Scientist: The target is phosphoribosylformylglycinamidine synthase subunit PurQ from Chelativorans sp.

Target sequence: MKSAVIQLPGLNRDRDMIAALTKISGQAPVTVWQTETELPEVDLIVIPGGFSYGDYLRCGAIAARMPVMKAVAEKAAKGVLVIGVCNGFQILLEAGLLPGALMRNASLKFVCREVKLQVANANTAFTRAYAPGQIIRCPVAHHDGNFFAAPETLARIEGEGQVAFRYAEGTNPNGSINDIAGIVNGAGNVLGLMPHPENLVEAAHGGTDGRALFESVLGRAA

Starting minibinder sequence: RKISEEEFQEVILIKVAVASLSDSLEEKVKIIEDMAEYLKDRYELTEDQLENLEEVVDFAERYGFN

Folding the sequences together gives this model.
């Protein structure tokens, strides 16, 4: 499976993502810089997370307007798989590739801990290696992870099976509406999520609950 | 003396960003631990702020903000 990892300002949490893609697919991703106007032929595009200095909301909005994001949108429109994690999820929302918005955590605090997720839809390209309703552990680390959507948008997301993951067992860390932790677009080829599955893909991480996400994607490309 | 929640969170975010760029887990953890000691020494932190720092230190040790 060929993959690309997008490099945008502040996306400095790419190490575990690159390691996970390399180990699980057997092929290292291509790094694509923010100023590139074209992407190579790949099966998967990943926008990783990151920690930026200063105004976090402004960084995501700026990143969504970079030339590389037009290329990502064009590939997504042709059915290429796209994942945005944490800050990458924010970028996908700002670019209009996913519905809704992320806001400051309800507690106004940086949260970093393991949460529980329910696989709310196991019939997506990103979740088919999980059992329906499976509960998994997954770490979060963010300040702006509070998902929100207007009532009509939320009704569509819920009614059309676009929620891939929910925070479970009272572990919602940020105030996201309906415990939504991750969503797919209407076509089912773009995933955005706040938790970091790449941090739990091998036993040395203390668990492998994130691995099935990457196996789901790999099975599609096969 | 006290630190505003806004300033407190900004220090955490800056140090987490610096730690994420470091090459080794040992160095990442040191950056975060030094931040926590500095804040506790300089300011009268609330219980919530102390708990938040403990969480950041524990997370750095487990995941390294990679």
């Amino acid at each position: 499976m060929k993959s690309a990892v997008i490099q945008l300002p502040g996306l400095n949490r790419d190490r575990d993502m690159i390691a996970a893609l390399t180990k699980i697919s057997g092929q290292a991703p291509v790094t694509v810089w923010q100023t590139e106007t074209e992407l190579p032929e790949v099966d998967l595009i990943v926008i990783p997370g990151g920690f930026s200095y200063g105004d976090y909301l402004r960084c995501g909005a700026i990143a969504a307007r970079m030339p590389v994001m037009k290329a990502v949108a064009e590939k997504a429109a042709k059915g290429v798989l796209v994942i945005g994690v944490c800050n990458g999820f924010q970028i996908l929302l700002e670019a209009g590739l996913l519905p809704g918005a992320l806001m400051r955590n309800a507690s106004l605090k940086f949260v970093c801990r393991e949460v529980k997720l329910q696989v709310a839809n196991a019939n997506t390209a990103f979740t088919r290696a999980y059992a329906p309703g499976q509960i998994i552990r997954c770490p979060v680390a963010h300040h702006d992870g509070n998902f929100f959507a207007a009532p009509e948008t939320l009704a569509r997301i819920e009614g059309e099976g676009q929620v891939a993951f929910r925070y479970a067992e009272g572990t919602n860390p940020n105030g996201s509406i309906n415990d939504i932790a991750g969503i797919v677009n209407g076509a089912g080829n773009v995933l955005g999520l706040m938790p970091h599955p790449e941090n739990l893909v091998e036993a040395a991480h203390g668990g492998t609950d994130g691995r099935a996400l990457f196996e789901s994607v790999l099975g599609r490309a096969a | 003396r006290k630190i505003s929640e806004e300033e407190f969170q900004e220090v955490i975010l800056i140090k987490v960003a610096v730690a994420s760029l470091s090459d080794s887990l040992e160095e990442k953890v040191k950056i975060i631990e030094d931040m926590a000691e500095y804040l506790k020494d300089r300011y009268e932190l609330t219980e919530d702020q102390l708990e938040n720092l403990e969480e950041v230190v524990d997370f750095a040790e487990r995941y390294g903000f990679n």

Every structure and binding outcome here is a prediction from a modeled interface, not a measurement.

In the first trial, which way does affinity move with S20I in the binder?

Colleague: Downward, in the prediction, so the starting design remains the parent sequence. S20, in helix 1, hydrogen-bonds to target N12 and rests against target F51. Isoleucine touches both, plus target R13, but its side chain cannot hydrogen-bond. Neighboring binder L21 also loses its contacts with target N12 and R15, suggesting that a small polar residue fits better here.

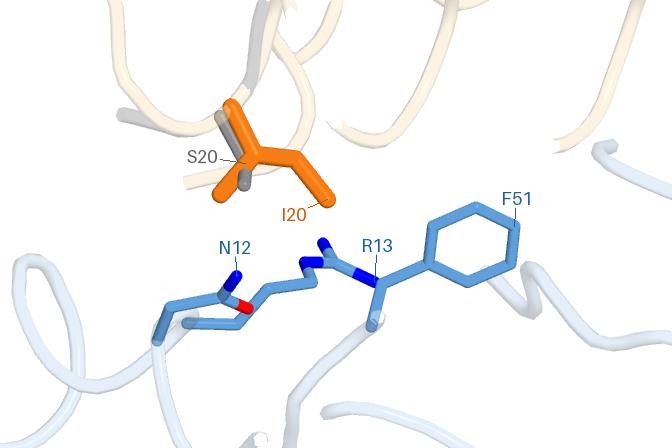
S20I beside target N12, R13 and F51, with the old side chain gray, the new one orange and target residues blue. The close-ups each come from a single predicted structure, whose polar contacts are dashed; the text goes by what most predictions agree on, which may be fewer bonds.

Scientist: Sum up the predicted binding consequence of V18Y or two.

Colleague: Slight improvement. Valine at this helix 1 position makes no lasting target contact, and the longer tyrosine only grazes target Y53, which explains little. V18Y joins the parent sequence.

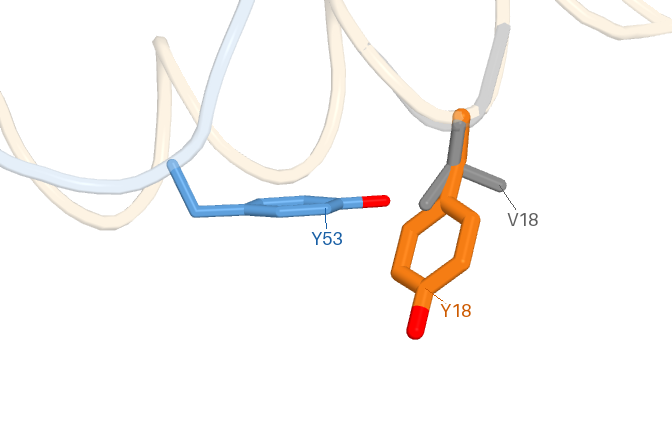
V18Y with target Y53.

Scientist: Does F59Y weaken or strengthen the association?

Colleague: It is predicted to do neither, and the parent sequence stays as it is. Either ring, projecting from helix 3, lies against target C112, R113, P139, V140 and A141. The added hydroxyl finds no hydrogen-bond partner on the target in this model.

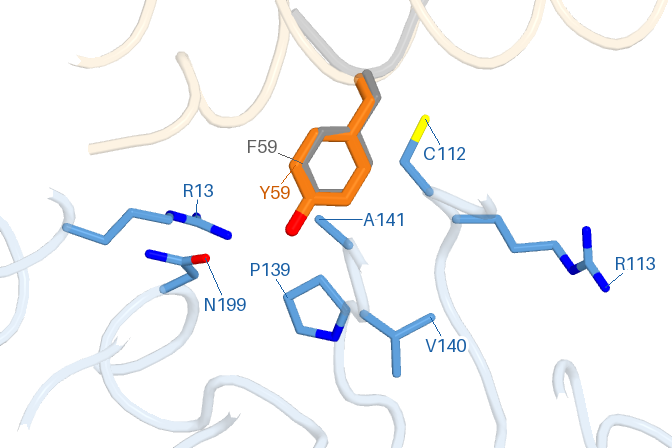
F59Y among target C112, R113, P139, V140 and A141.

Scientist: Say what Q9W+V16W+F59I+N66Y does to the interaction.

Colleague: It greatly loosens the predicted interaction and is dropped. In the parent sequence, Q9 hydrogen-bonds to the backbone of target F110, V16 meets target F51 and F110, F59 covers the patch around target P139, and terminal N66 contacts target D16. The variant cannot be placed reliably, so its contacts are unknown. Crowding by the tryptophans is plausible, but no single substitution can be blamed.

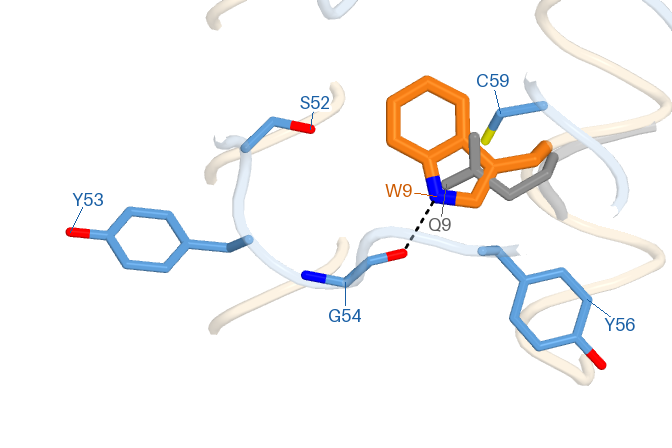
Q9W near target S52, Y53, G54, Y56 and C59, with the old binder laid onto the new pose.

Scientist: Does L13N undermine what the parent sequence already does well?

Colleague: Yes, it undermines predicted binding, so leucine stays. From helix 1, L13 nestles against target Y56, F110 and H143. Asparagine only brushes those rings and target G54, and binder R62 loses its salt bridge to target E114. A polar amide is probably a poor replacement for hydrophobic packing here.

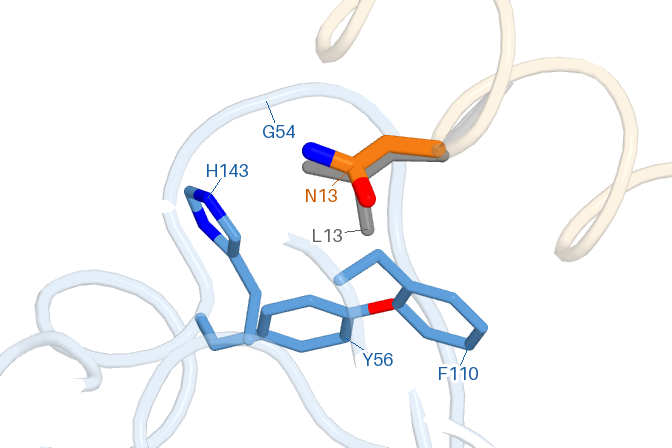
L13N with target G54, Y56, F110 and H143.

Scientist: Describe the change in predicted affinity from S22V+A36V+N52Q+F59Y.

Colleague: Predicted affinity rises, and all four enter the parent sequence. Binder Y59 keeps the ring's packing and now hydrogen-bonds to the backbone of target V140. Also in helix 3, Q52 preserves asparagine's bond to the backbone of target F110. Binder loop residue 22 goes from a backbone hydrogen bond with target R15 to a glancing touch, while residue 36, in helix 2, has no steady contact before or after. The new bond may help, but F59Y alone makes no clear difference, so the gain belongs to the combination.

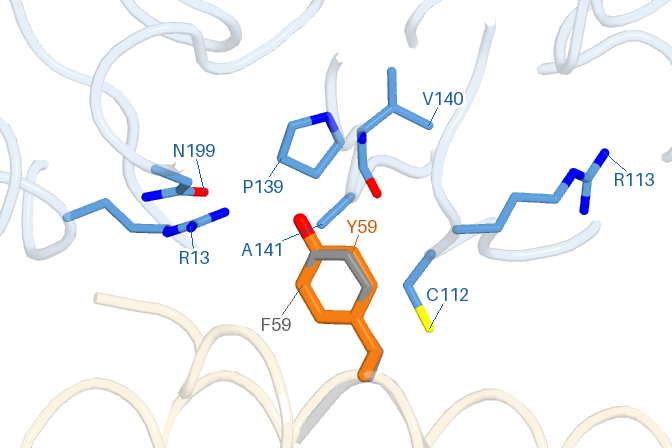
F59Y with target C112, R113, P139, V140 and A141.

Scientist: Which direction does affinity take with I12F+I14T+L21Q+F65E?

Colleague: Sharply downward, as modeled, so none is kept. F65, in the binder's closing loop, sits against target F51, F110 and A141. Glutamate gives that up and brings a negative charge near target D16. In helix 1, F12 retains contact with target F110 and T14 gains a hydrogen bond to target Y53, but Q21 loses leucine's backbone bond to target R15. Lost packing and repulsion make F65E a likely contributor, though it is not isolated.

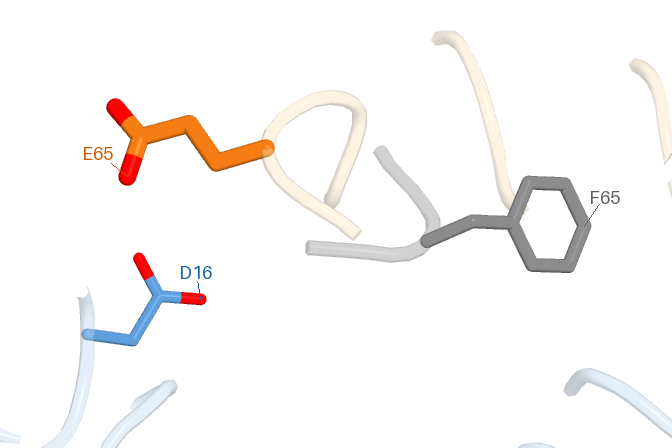
F65E near target D16, with the old binder laid onto the new pose.

Scientist: What is the predicted binding consequence of Y63W?

Colleague: None. Y63, in helix 3, hydrogen-bonds to target E114 and lies against target P139, N199 and L200. Tryptophan loses E114 and L200 but keeps the other packing and hydrogen-bonds to the target backbone at N199 and H205. The exchange appears about even, and the parent sequence keeps tyrosine.

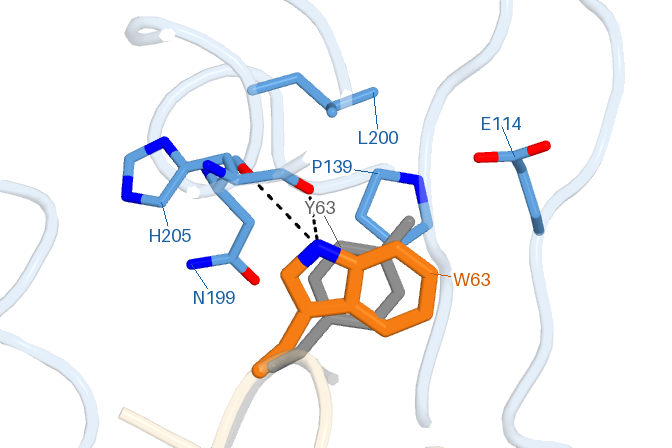
Y63W with target E114, P139, N199, L200 and H205.

Scientist: Does E54K weaken or strengthen the association?

Colleague: It slightly strengthens the predicted association and is carried forward. Neither residue at this helix 3 position steadily touches the target, so the contacts do not explain why reversing the charge helps.

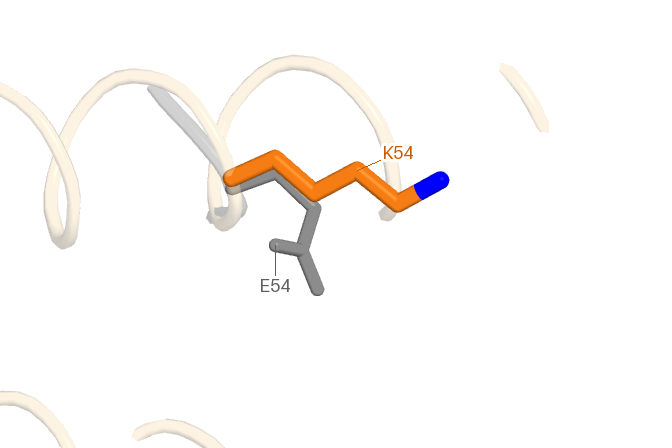
E54K, with no target residue close enough to be drawn.

Scientist: What does V16I+L21D+Y59W+F65V do to the interaction?

Colleague: It loosens the modeled interaction severely, leaving the parent sequence unchanged. Binder I16 still meets target F51 and F110, while D21 hydrogen-bonds to target N12 but loses the backbone bond to target R15. Binder W59 reaches target F51 at the expense of R113, P139 and V140. Binder V65 merely skims target R13 and F51, abandoning phenylalanine's broad packing. Disturbing both aromatic positions may be the main cost, although the effects cannot be separated.

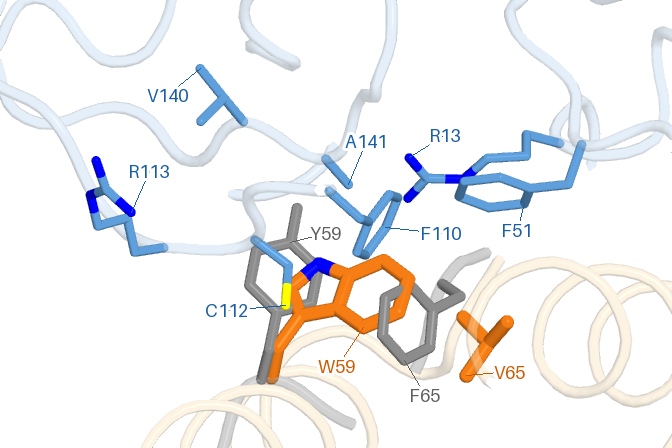
Y59W+F65V with target R13, F51, F110, C112, R113, V140 and A141.

Scientist: Does Y63L undermine what the parent sequence does well?

Colleague: Yes, predicted binding suffers, and tyrosine stays. Of tyrosine's target partners, leucine retains only P139, and binder Y59 also loses its bond to target V140. Since tryptophan keeps pace, this site seems to reward a large ring that can hydrogen-bond, beyond hydrophobicity alone.

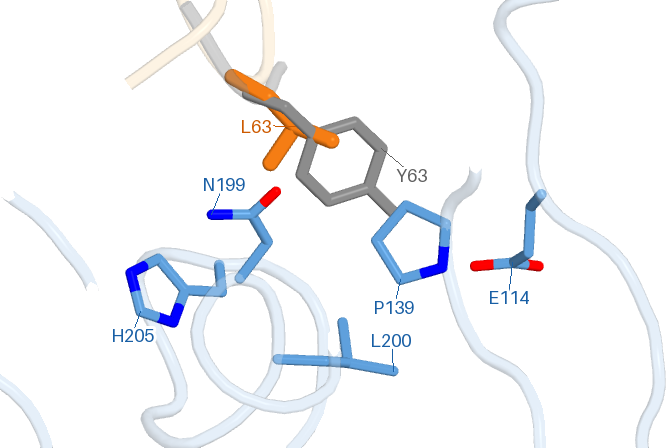
Y63L with target E114, P139, N199, L200 and H205.

Scientist: How does predicted affinity change with V16F+L21E+K40Y+R62E?

Colleague: Predicted affinity falls steeply, and the set is discarded. R62, in helix 3, forms a salt bridge with target E114, whereas glutamate puts like charges together. Binder E21 hydrogen-bonds to target N12 but loses the backbone bond to target R15. Binder F16 keeps valine's partners, and position 40 in helix 2 remains without steady contact. Repulsion is a reasonable suspect, but this trial does not single it out.

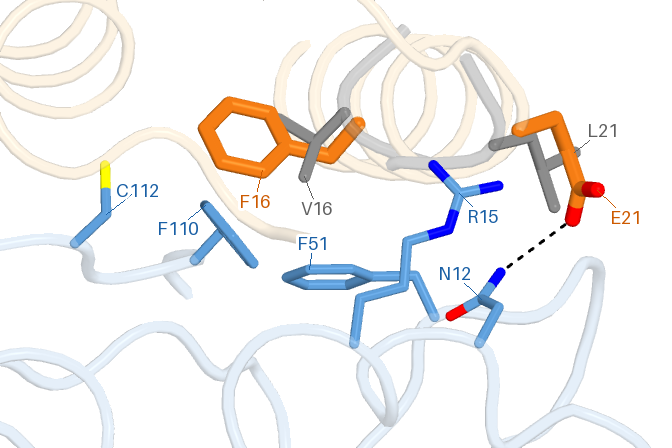
V16F+L21E with target N12, R15, F51, F110 and C112.

Scientist: Which way does affinity move with Y63S?

Colleague: Far downward, by prediction, so the parent sequence stands. Serine loses all of tyrosine's contacts and scarcely reaches target R13. The salt bridge from binder R62 to target E114 goes too. The drop exceeds leucine's, consistent with this position needing bulk and reach that a hydroxyl alone cannot supply.

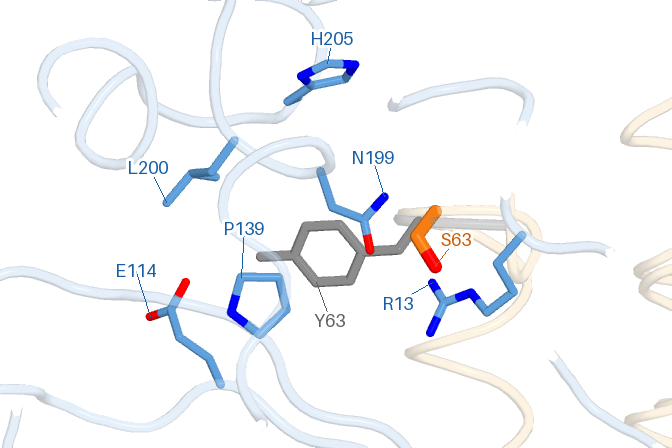
Y63S with target R13, E114, P139, N199, L200 and H205.

Scientist: Give the predicted binding consequence of Y18E.

Colleague: Improvement. Y18E enters the parent sequence. Just before this substitution, binder Y18 has no persistent target contact, and glutamate only grazes target Y53, so the contacts leave the gain unexplained.

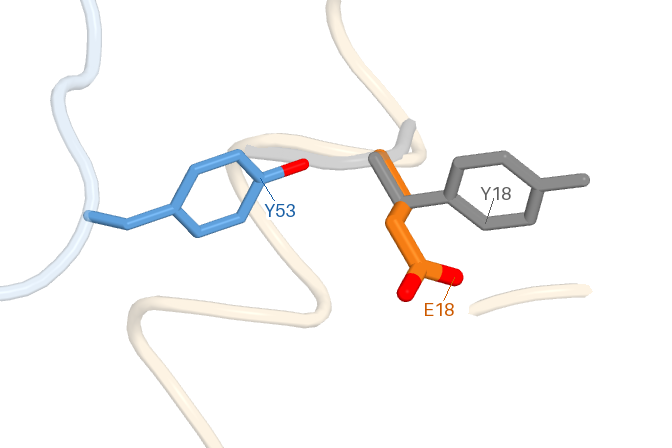
Y18E with target Y53.

Scientist: Which design is best overall?

Colleague: The one carrying V18E+S22V+A36V+N52Q+E54K+F59Y relative to the start. It is predicted to bind far better than the starting design, with a confidently modeled interface.

Final sequence: RKISEEEFQEVILIKVAEASLVDSLEEKVKIIEDMVEYLKDRYELTEDQLEQLKEVVDYAERYGFN

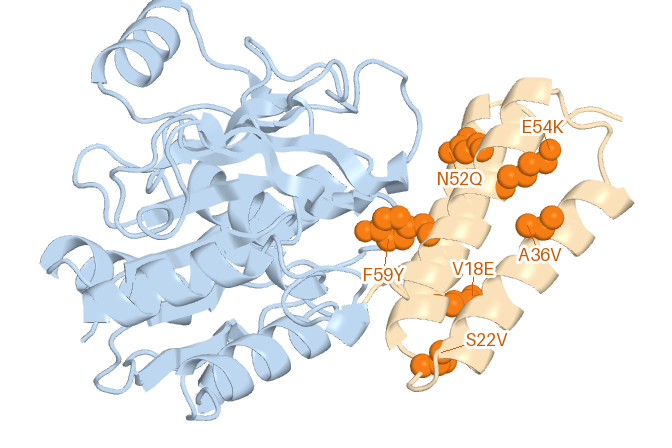
The whole final complex, with the target pale blue, the binder pale orange and side chains that differ from the start as orange spheres.

Scientist: What does this target want from a binder?

Colleague: The predictions favor hydrophobic cover for target F51 and F110, supplied by binder I12, L13, V16, A17 and F65. They also favor phenylalanine or tyrosine at binder position 59 and a hydrogen-bonding aromatic, tyrosine or tryptophan, at 63, both against target P139.

Around that core, the favored design has small, polar S20 bonding to target N12, and amides at 9 and 52 bonding to the backbone of target F110. Binder D23, E55 and R62 pair with the opposite charges of target R15, R113 and E114, respectively. Glutamate at binder position 18 and, slightly, lysine at 54 are favored for unclear reasons.

The predictions argue against asparagine at binder position 13, isoleucine at 20, and leucine or serine at 63. Less certainly, because the evidence comes from combined substitutions, they discourage replacing binder L21 or F65, or placing acidic side chains beside target D16 or E114.